# Substitutions in a minibinder against a PIN domain-containing protein

Our target is a PIN domain-containing protein from Virgisporangium: MIGYVLDAAAMLRYGSSVELGQLLFGAVETDTVVALPLISLAEAYRRASEEQVALLDTLCGQPAVDVLTPDADDALALGGIAASVGDLNRAHAVVEAMRQRAVLLTPDADALRLELPEGWPVVEL

We start from this minibinder: MTFKEKAEEVVDKLFSGEITLAEADKASIELYRGLDSEKEMSELFEAFMDAIDAKIEEYEAEGDEEKAKLAKRMLFKFIYNFAVEKNKFVARQ

Folding the sequences together gives this model.
Amino acid sequence: MIGYVLDAAAMLRYGSSVELGQLLFGAVETDTVVALPLISLAEAYRRASEEQVALLDTLCGQPAVDVLTPDADDALALGGIAASVGDLNRAHAVVEAMRQRAVLLTPDADALRLELPEGWPVVEL
Amino acid sequence: MTFKEKAEEVVDKLFSGEITLAEADKASIELYRGLDSEKEMSELFEAFMDAIDAKIEEYEAEGDEEKAKLAKRMLFKFIYNFAVEKNKFVARQ
Repeated sequence: MIGYVLDAAAMLRYGSSVELGQLLFGAVETDTVVALPLISLAEAYRRASEEQVALLDTLCGQPAVDVLTPDADDALALGGIAASVGDLNRAHAVVEAMRQRAVLLTPDADALRLELPEGWPVVEL
Repeated sequence: MTFKEKAEEVVDKLFSGEITLAEADKASIELYRGLDSEKEMSELFEAFMDAIDAKIEEYEAEGDEEKAKLAKRMLFKFIYNFAVEKNKFVARQ
């Protein structure tokens, strides 16, 4: 069961965020998936320092982590959300949070909450 | 009718064949345009998500791959409609 979605900014906090580390550890114990939307992950890699690339590789290898790949059917929703949020990397995280009924983890909670249904669970990192 | 009942009616009619995909899409958009707040739009959206998730579960359990795939595609269409209609609502404020 997917319980959490990370945006690109949250992914880049892996290795420095105690909260994210605790969440990943707890997710294994509760059999909960932490999802990485592919377009958001690509943006994280684009922005990453050399050290952060290695950390992202480690994040992708975590037992609780799954990378979510879009297909052609996703394009409409991705484009629609991107028109509002301003880019595809944040759009993919918002779309997957809704599709999976997952908690969105992001350092940018105020901005992304506006794109989600009222009262959607968002945890600021 | 509650938002749950409205959403279920549209989704049930689509999968029974009473309405086409285009008619279901138009019906969902018209429901959003009748609402007076983002709170109501959010509630209607979650009702559509609930209705379509139930269809996905049903058709996957029955092994009906084509209907399950259609239901999953409709999920993304409902996400799109929510985003577009919410943006139009906000722009009118």

Every structure and binding effect described here comes from computation, and none has been measured.

## Phenylalanine in place of Ile79

We begin in the binder's fourth helix, where Ile79 nestles against the target's Ala77, Val95, Met98 and Arg99. With phenylalanine there, the variant is far inferior by the score to our reference, the starting design. No reliable binding mode emerges, perhaps because the ring is too bulky for this space.

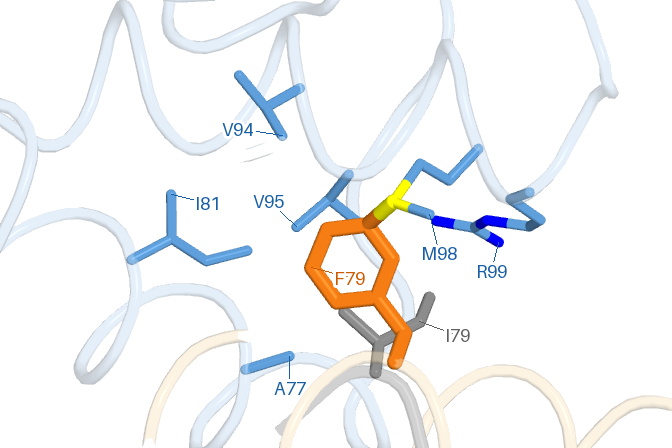
Phenylalanine (orange) in place of Ile79 (gray), with target residues in blue, including Ala77, Val95, Met98 and Arg99. These views use one predicted model apiece and draw its polar contacts as dashes; the description keeps to bonds found in a majority of the models.

## Tyrosine in place of Met49

Over in the third helix, Met49 hydrogen-bonds through its backbone to target Arg101. Tyrosine here is far inferior by the score, and the binder's placement becomes uncertain. Tyrosine has the same backbone, so that bond alone doesn't explain the result.

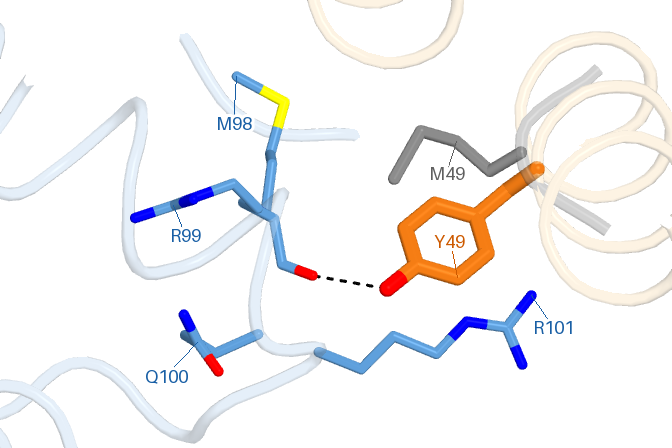
Tyrosine in place of Met49, beside target Met98, Arg99, Gln100 and Arg101.

## Valine in place of Lys39, tyrosine in place of Phe45, aspartate in place of Glu46

Now three substitutions come together. Lys39 rests against target Glu118, Phe45 meets target Met98 and Pro117, and Glu46 grazes target Arg101, Pro117, Glu118 and Trp120. By the score, the combination is far inferior. We get no dependable complex and cannot single out a culprit.

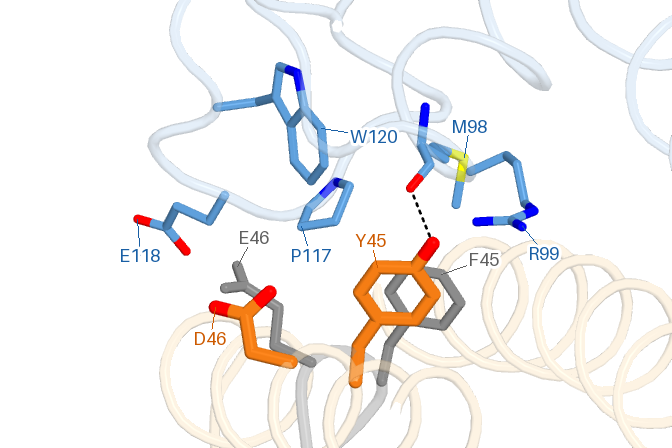
Tyrosine in place of Phe45 and aspartate in place of Glu46, near target Met98, Pro117, Glu118 and Trp120.

## Tyrosine in place of Phe82

This variant adds a hydroxyl to Phe82, which lies against target Met98, Leu116 and Pro117. It is inferior by the score, with no clear docking position. A polar group is probably costly to bury among those nonpolar neighbours.

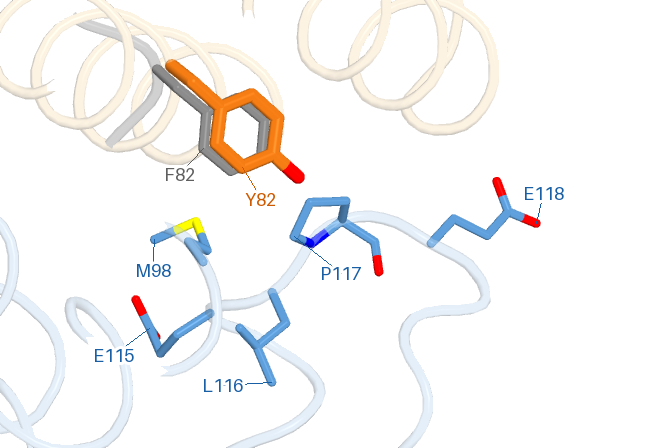
Tyrosine in place of Phe82, with target Met98, Leu116 and Pro117.

## Tyrosine in place of Arg73, phenylalanine in place of Lys86, lysine in place of Asn87

Arg73 forms a salt bridge with target Asp73. Lys86 hydrogen-bonds to the target backbone at Leu114 and Glu115, and Asn87 to target Ser84. Replacing all three is far inferior by the score and leaves the complex unsettled. Disrupted polar contacts could be responsible, though we can't say which.

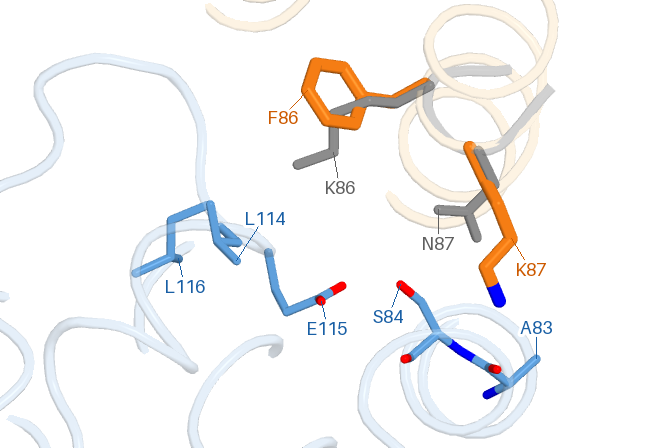
Phenylalanine in place of Lys86 and lysine in place of Asn87, overlaid on the reference's pose near target Ser84, Leu114 and Glu115.

## Tyrosine in place of Asp50

Asp50 pairs its negative charge with target Arg101. The tyrosine variant is inferior by the score. Its ring leans on Arg101, but that seems a poor exchange for a salt bridge. Elsewhere, Arg73 loses its bridge to target Asp73, and Lys86 its hydrogen bond to target Glu115.

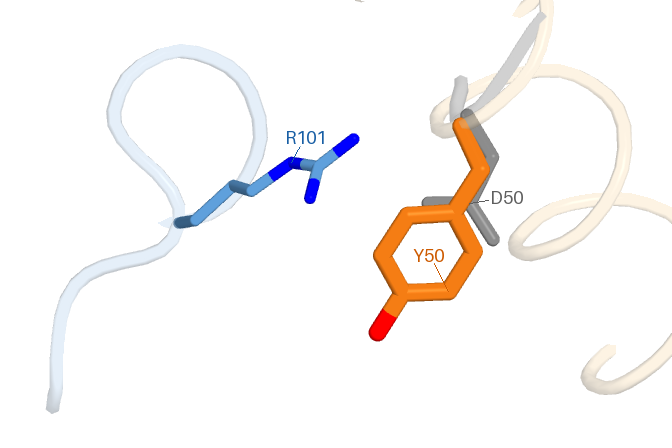
Tyrosine in place of Asp50, next to target Arg101.

## Isoleucine in place of Phe45

We return to Phe45, on target Met98 and Pro117, and change it alone. Isoleucine is inferior by the score and yields no trustworthy arrangement. A shorter, branched side chain may cover this patch less well than a ring.

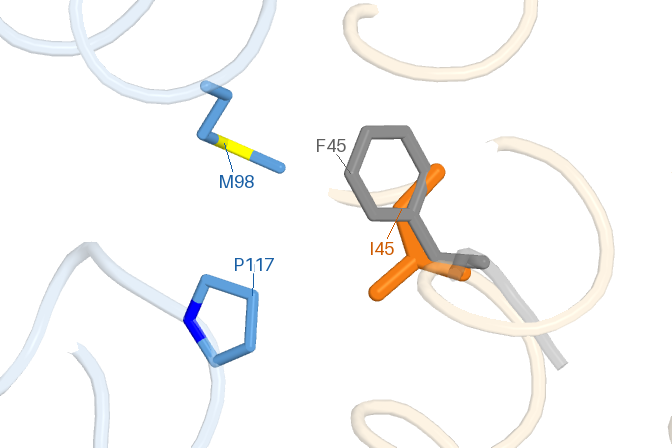
Isoleucine in place of Phe45, facing target Met98 and Pro117.

## Valine in place of Ser42

Ser42 sits against target Pro117 and Glu118, hydrogen-bonding to the latter's backbone. With valine, the design is far inferior by the score, and its pose is in doubt. Valine has no hydroxyl to make that bond, and its branch may also crowd the target's loop.

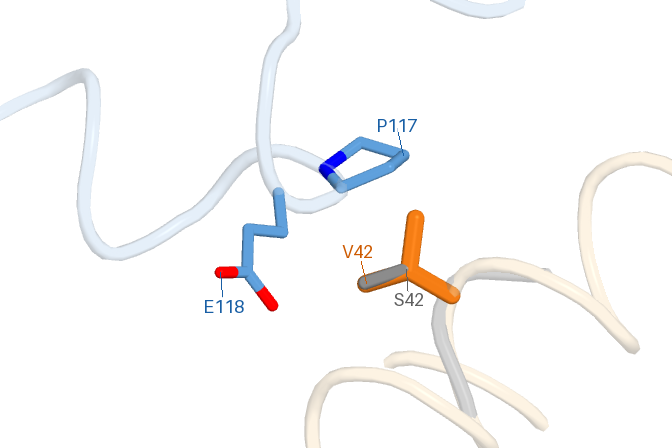
Valine in place of Ser42, overlaid on the reference's pose beside target Pro117 and Glu118.

## Isoleucine in place of Phe82

Here is Phe82 again, touching target Met98, Leu116 and Pro117. Isoleucine is far inferior by the score, and the binder cannot be placed reliably. Taken with the tyrosine result, this suggests the site prefers a ring that is wholly nonpolar.

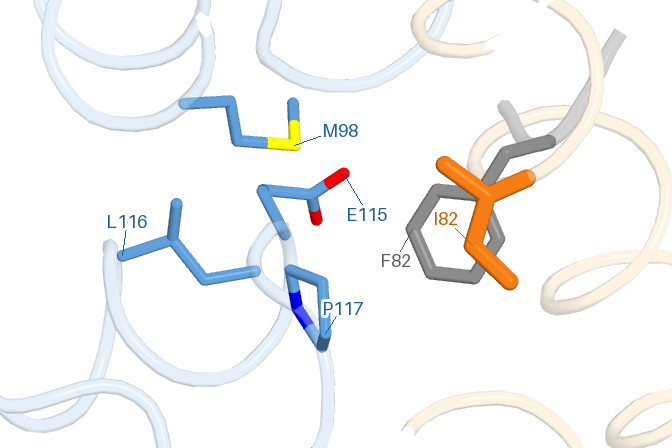
Isoleucine in place of Phe82, among target Met98, Leu116 and Pro117.

## Arginine in place of Val90

Val90, late in the fourth helix, makes no lasting contact with the target. The arginine variant is far superior by the score and becomes our reference. Arg90 lies against target Leu114 and hydrogen-bonds to its backbone, while binder Glu46 settles onto target Pro117. The likely advantage is reach, since arginine carries hydrogen-bond donors on a long side chain.

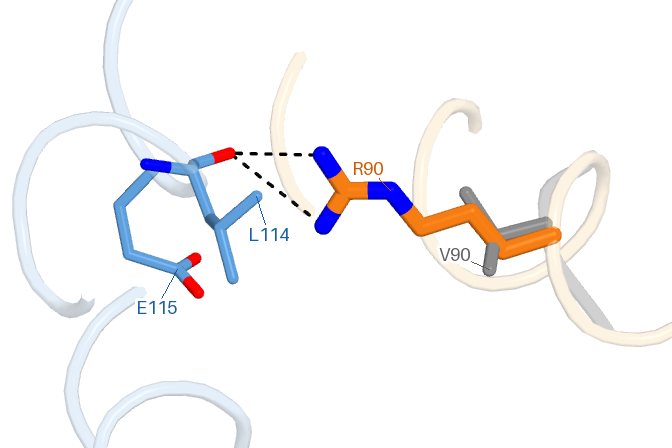
Arginine in place of Val90, with target Leu114 and Glu115.

## Isoleucine in place of Phe76

Phe76 spreads across target Asp73, Asp74, Ala77, Val95 and Arg99. By the score, isoleucine is far superior, so we carry it forward with Arg90. Ile76 keeps only the contact with Ala77, a target residue that binder Tyr80 now reaches and Ile79 leaves. Glu46 also comes away from target Pro117, and Lys77 from target Leu76. These contacts don't explain the gain, though a smaller side chain may let the helix seat more comfortably.

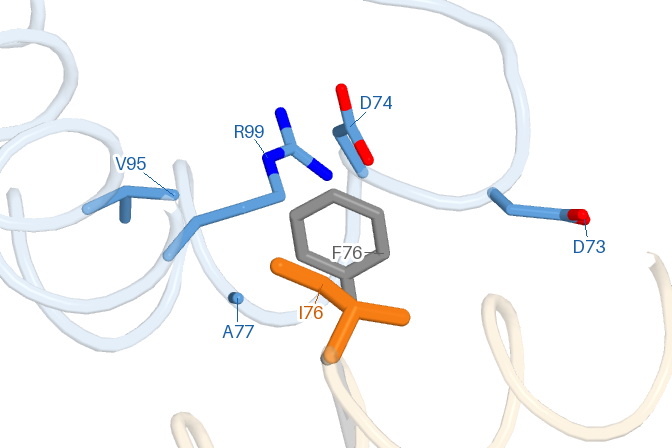
Isoleucine in place of Phe76, near target Asp73, Asp74, Ala77, Val95 and Arg99.

## Aspartate in place of Glu46, methionine in place of Ile79, asparagine in place of Phe82

Glu46 now just brushes target Arg101, Pro117 and Glu118. Ile79 meets target Met98 and Arg99, and Phe82 covers target Met98, Leu116 and Pro117. This variant is far inferior by the score, without a convincing complex. Earlier results make the loss of Phe82 a suspect, but its effect isn't isolated here.

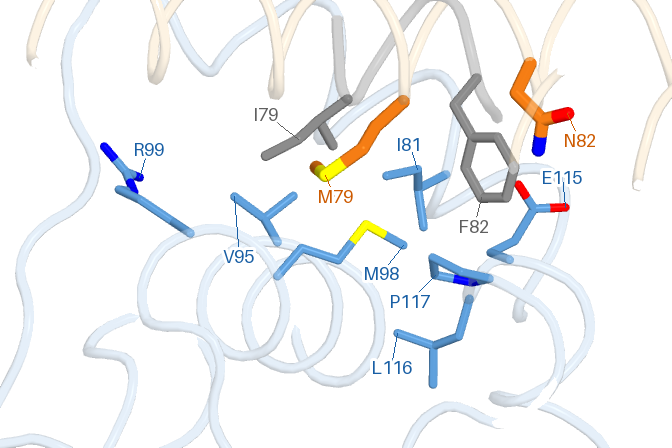
Methionine in place of Ile79 and asparagine in place of Phe82, with target Met98, Arg99, Leu116 and Pro117.

## Lysine in place of Arg73

Arg73 lies alongside target Asp73 in a salt bridge. Lysine is about level with the reference by the score and isn't kept. It still touches Asp73 but forms no bridge, and Met49 loses its packing with target Arg101. Apparently that bridge contributes little.

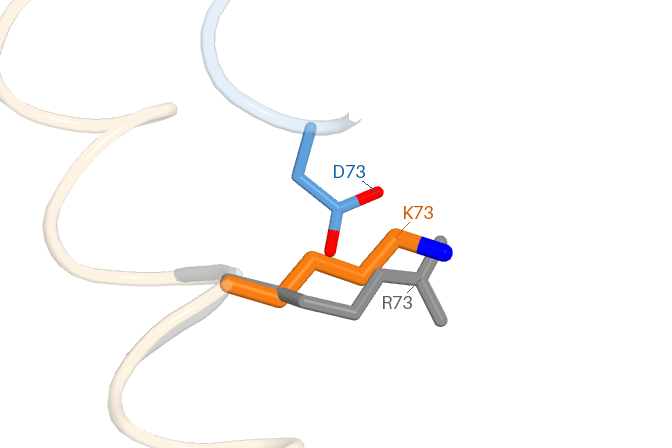
Lysine in place of Arg73, beside target Asp73.

## Arginine in place of Lys26

Lys26, in the second helix, has no regular partner on the target. Arginine leaves the score about the same, and the reference stands. It finds no partner either, which probably explains the result.

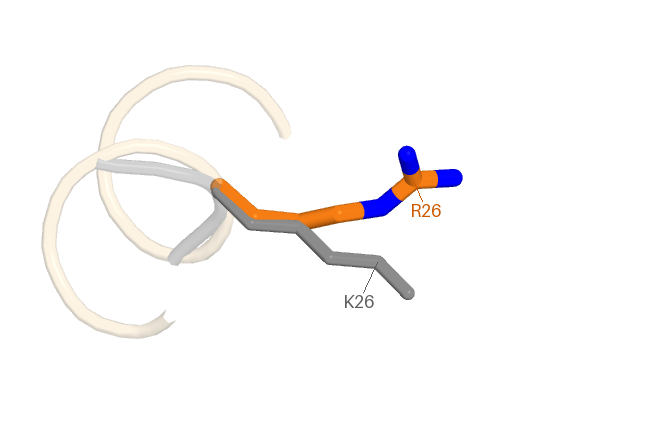
Arginine in place of Lys26, with no target residue near enough to show.

## Serine in place of Thr2

Thr2 sits in a binder loop, clear of the target. Serine is essentially equivalent by the score, so we keep the reference. It too stays outside the interface, where so modest a change presumably matters little.

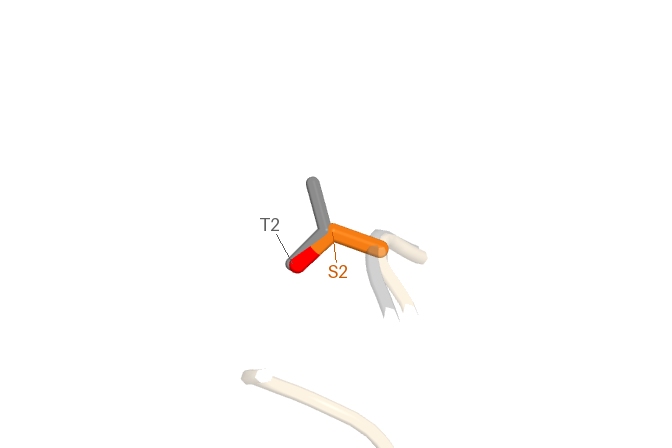
Serine in place of Thr2, with no target residue within drawing range.

## Leucine in place of Glu46, lysine in place of Arg73 and Leu75

Glu46 skims target Arg101, Pro117 and Glu118, Arg73 pairs with target Asp73, and Leu75 rests on target Arg99. The combination is superior by the score, and all three substitutions enter the reference.

Lys75 stays against target Arg99 and adds a hydrogen bond to its backbone. Leu46 lightly contacts target Arg101 and Trp120, and Lys73 touches target Asp73. Lys77 regains target Leu76, while Met49 loses its packing with target Arg101. Since Lys73 alone was neutral, the gain plausibly involves the new hydrogen bond, the removal of an acid near target Glu118, or both.

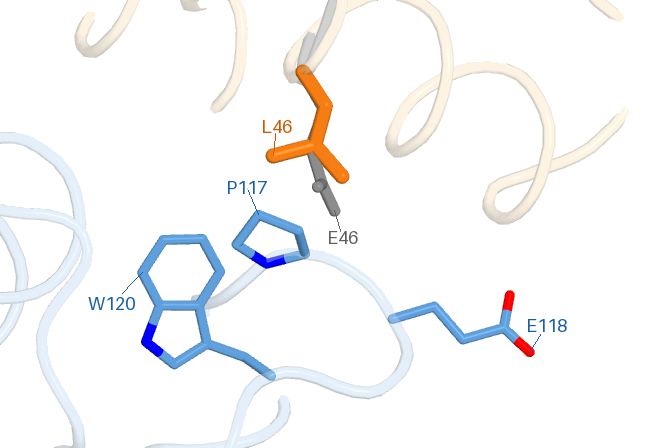
Leucine in place of Glu46, near target Pro117, Glu118 and Trp120.

## Arginine in place of Lys73, glutamine in place of Ile79, lysine in place of Tyr80

Lys73 touches target Asp73, Ile79 target Met98 and Arg99, and Tyr80 target Leu76 and Ala77. The variant is far inferior by the score. Gln79 and Lys80 keep those neighbours, but Arg73 has no stable contact. Leu46 gains target Pro117 and Trp120, while Ile76, Lys77 and Ala83 lose target Asp74, Leu76 and Ile81, respectively. Glutamine and lysine may be too polar for this face, though we can't separate their effects.

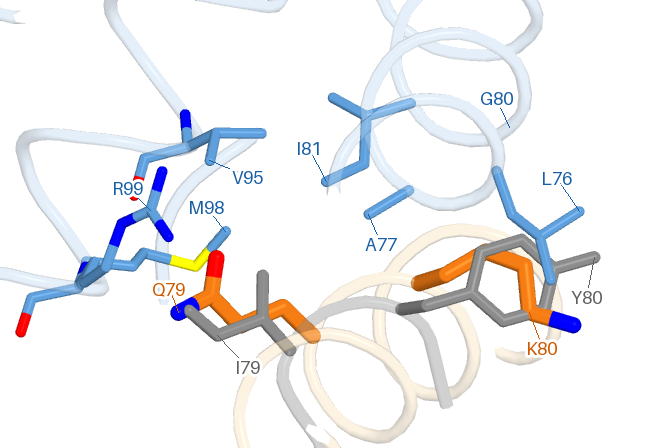
Glutamine in place of Ile79 and lysine in place of Tyr80, with target Leu76, Ala77, Met98 and Arg99.

## What this target wants from a binder

The best design carries Leu46, Lys73, Lys75, Ile76 and Arg90. It is far superior to the start by the score, with a confidently predicted interface.

Here is its sequence: MTFKEKAEEVVDKLFSGEITLAEADKASIELYRGLDSEKEMSELFLAFMDAIDAKIEEYEAEGDEEKAKLAKKMKIKFIYNFAVEKNKFRARQ

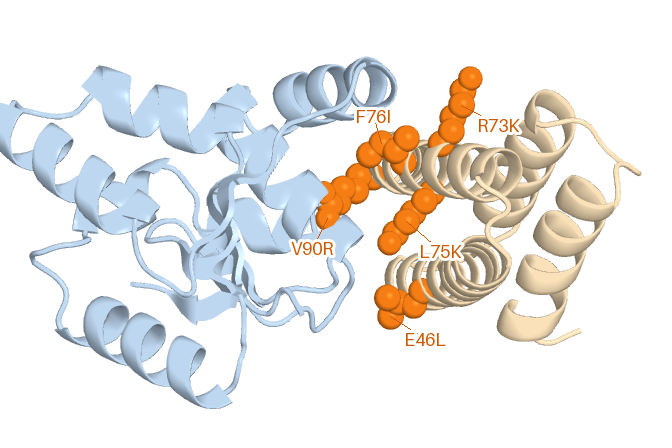
The whole final complex, with the target pale blue, the binder pale orange and the substituted side chains as orange spheres.

So what do the predictions favor? At the centre, they favor nonpolar packing around target Met98, supplied by the binder's Phe45, Ile79 and Phe82, with both rings also meeting target Pro117. Nearby, they prefer isoleucine to phenylalanine at binder position 76, and Tyr80 covers target Leu76 and Ala77.

Around that centre, they favor hydrogen-bond donors that reach the target's backbone: small Ser42 to Glu118, long Lys86 and Arg90 to the region of Leu114, and possibly Lys75 to Arg99. In the final model, Arg90 also forms a salt bridge with target Glu115, while the binder's Asp50 and Asp53 pair with target Arg101. Binder position 73 accepts lysine or arginine.

For predicted binding, avoid phenylalanine at binder position 79, tyrosine at 49 or 50, valine at 42, and replacing either central phenylalanine. Be wary, too, of putting glutamine and lysine together at 79 and 80.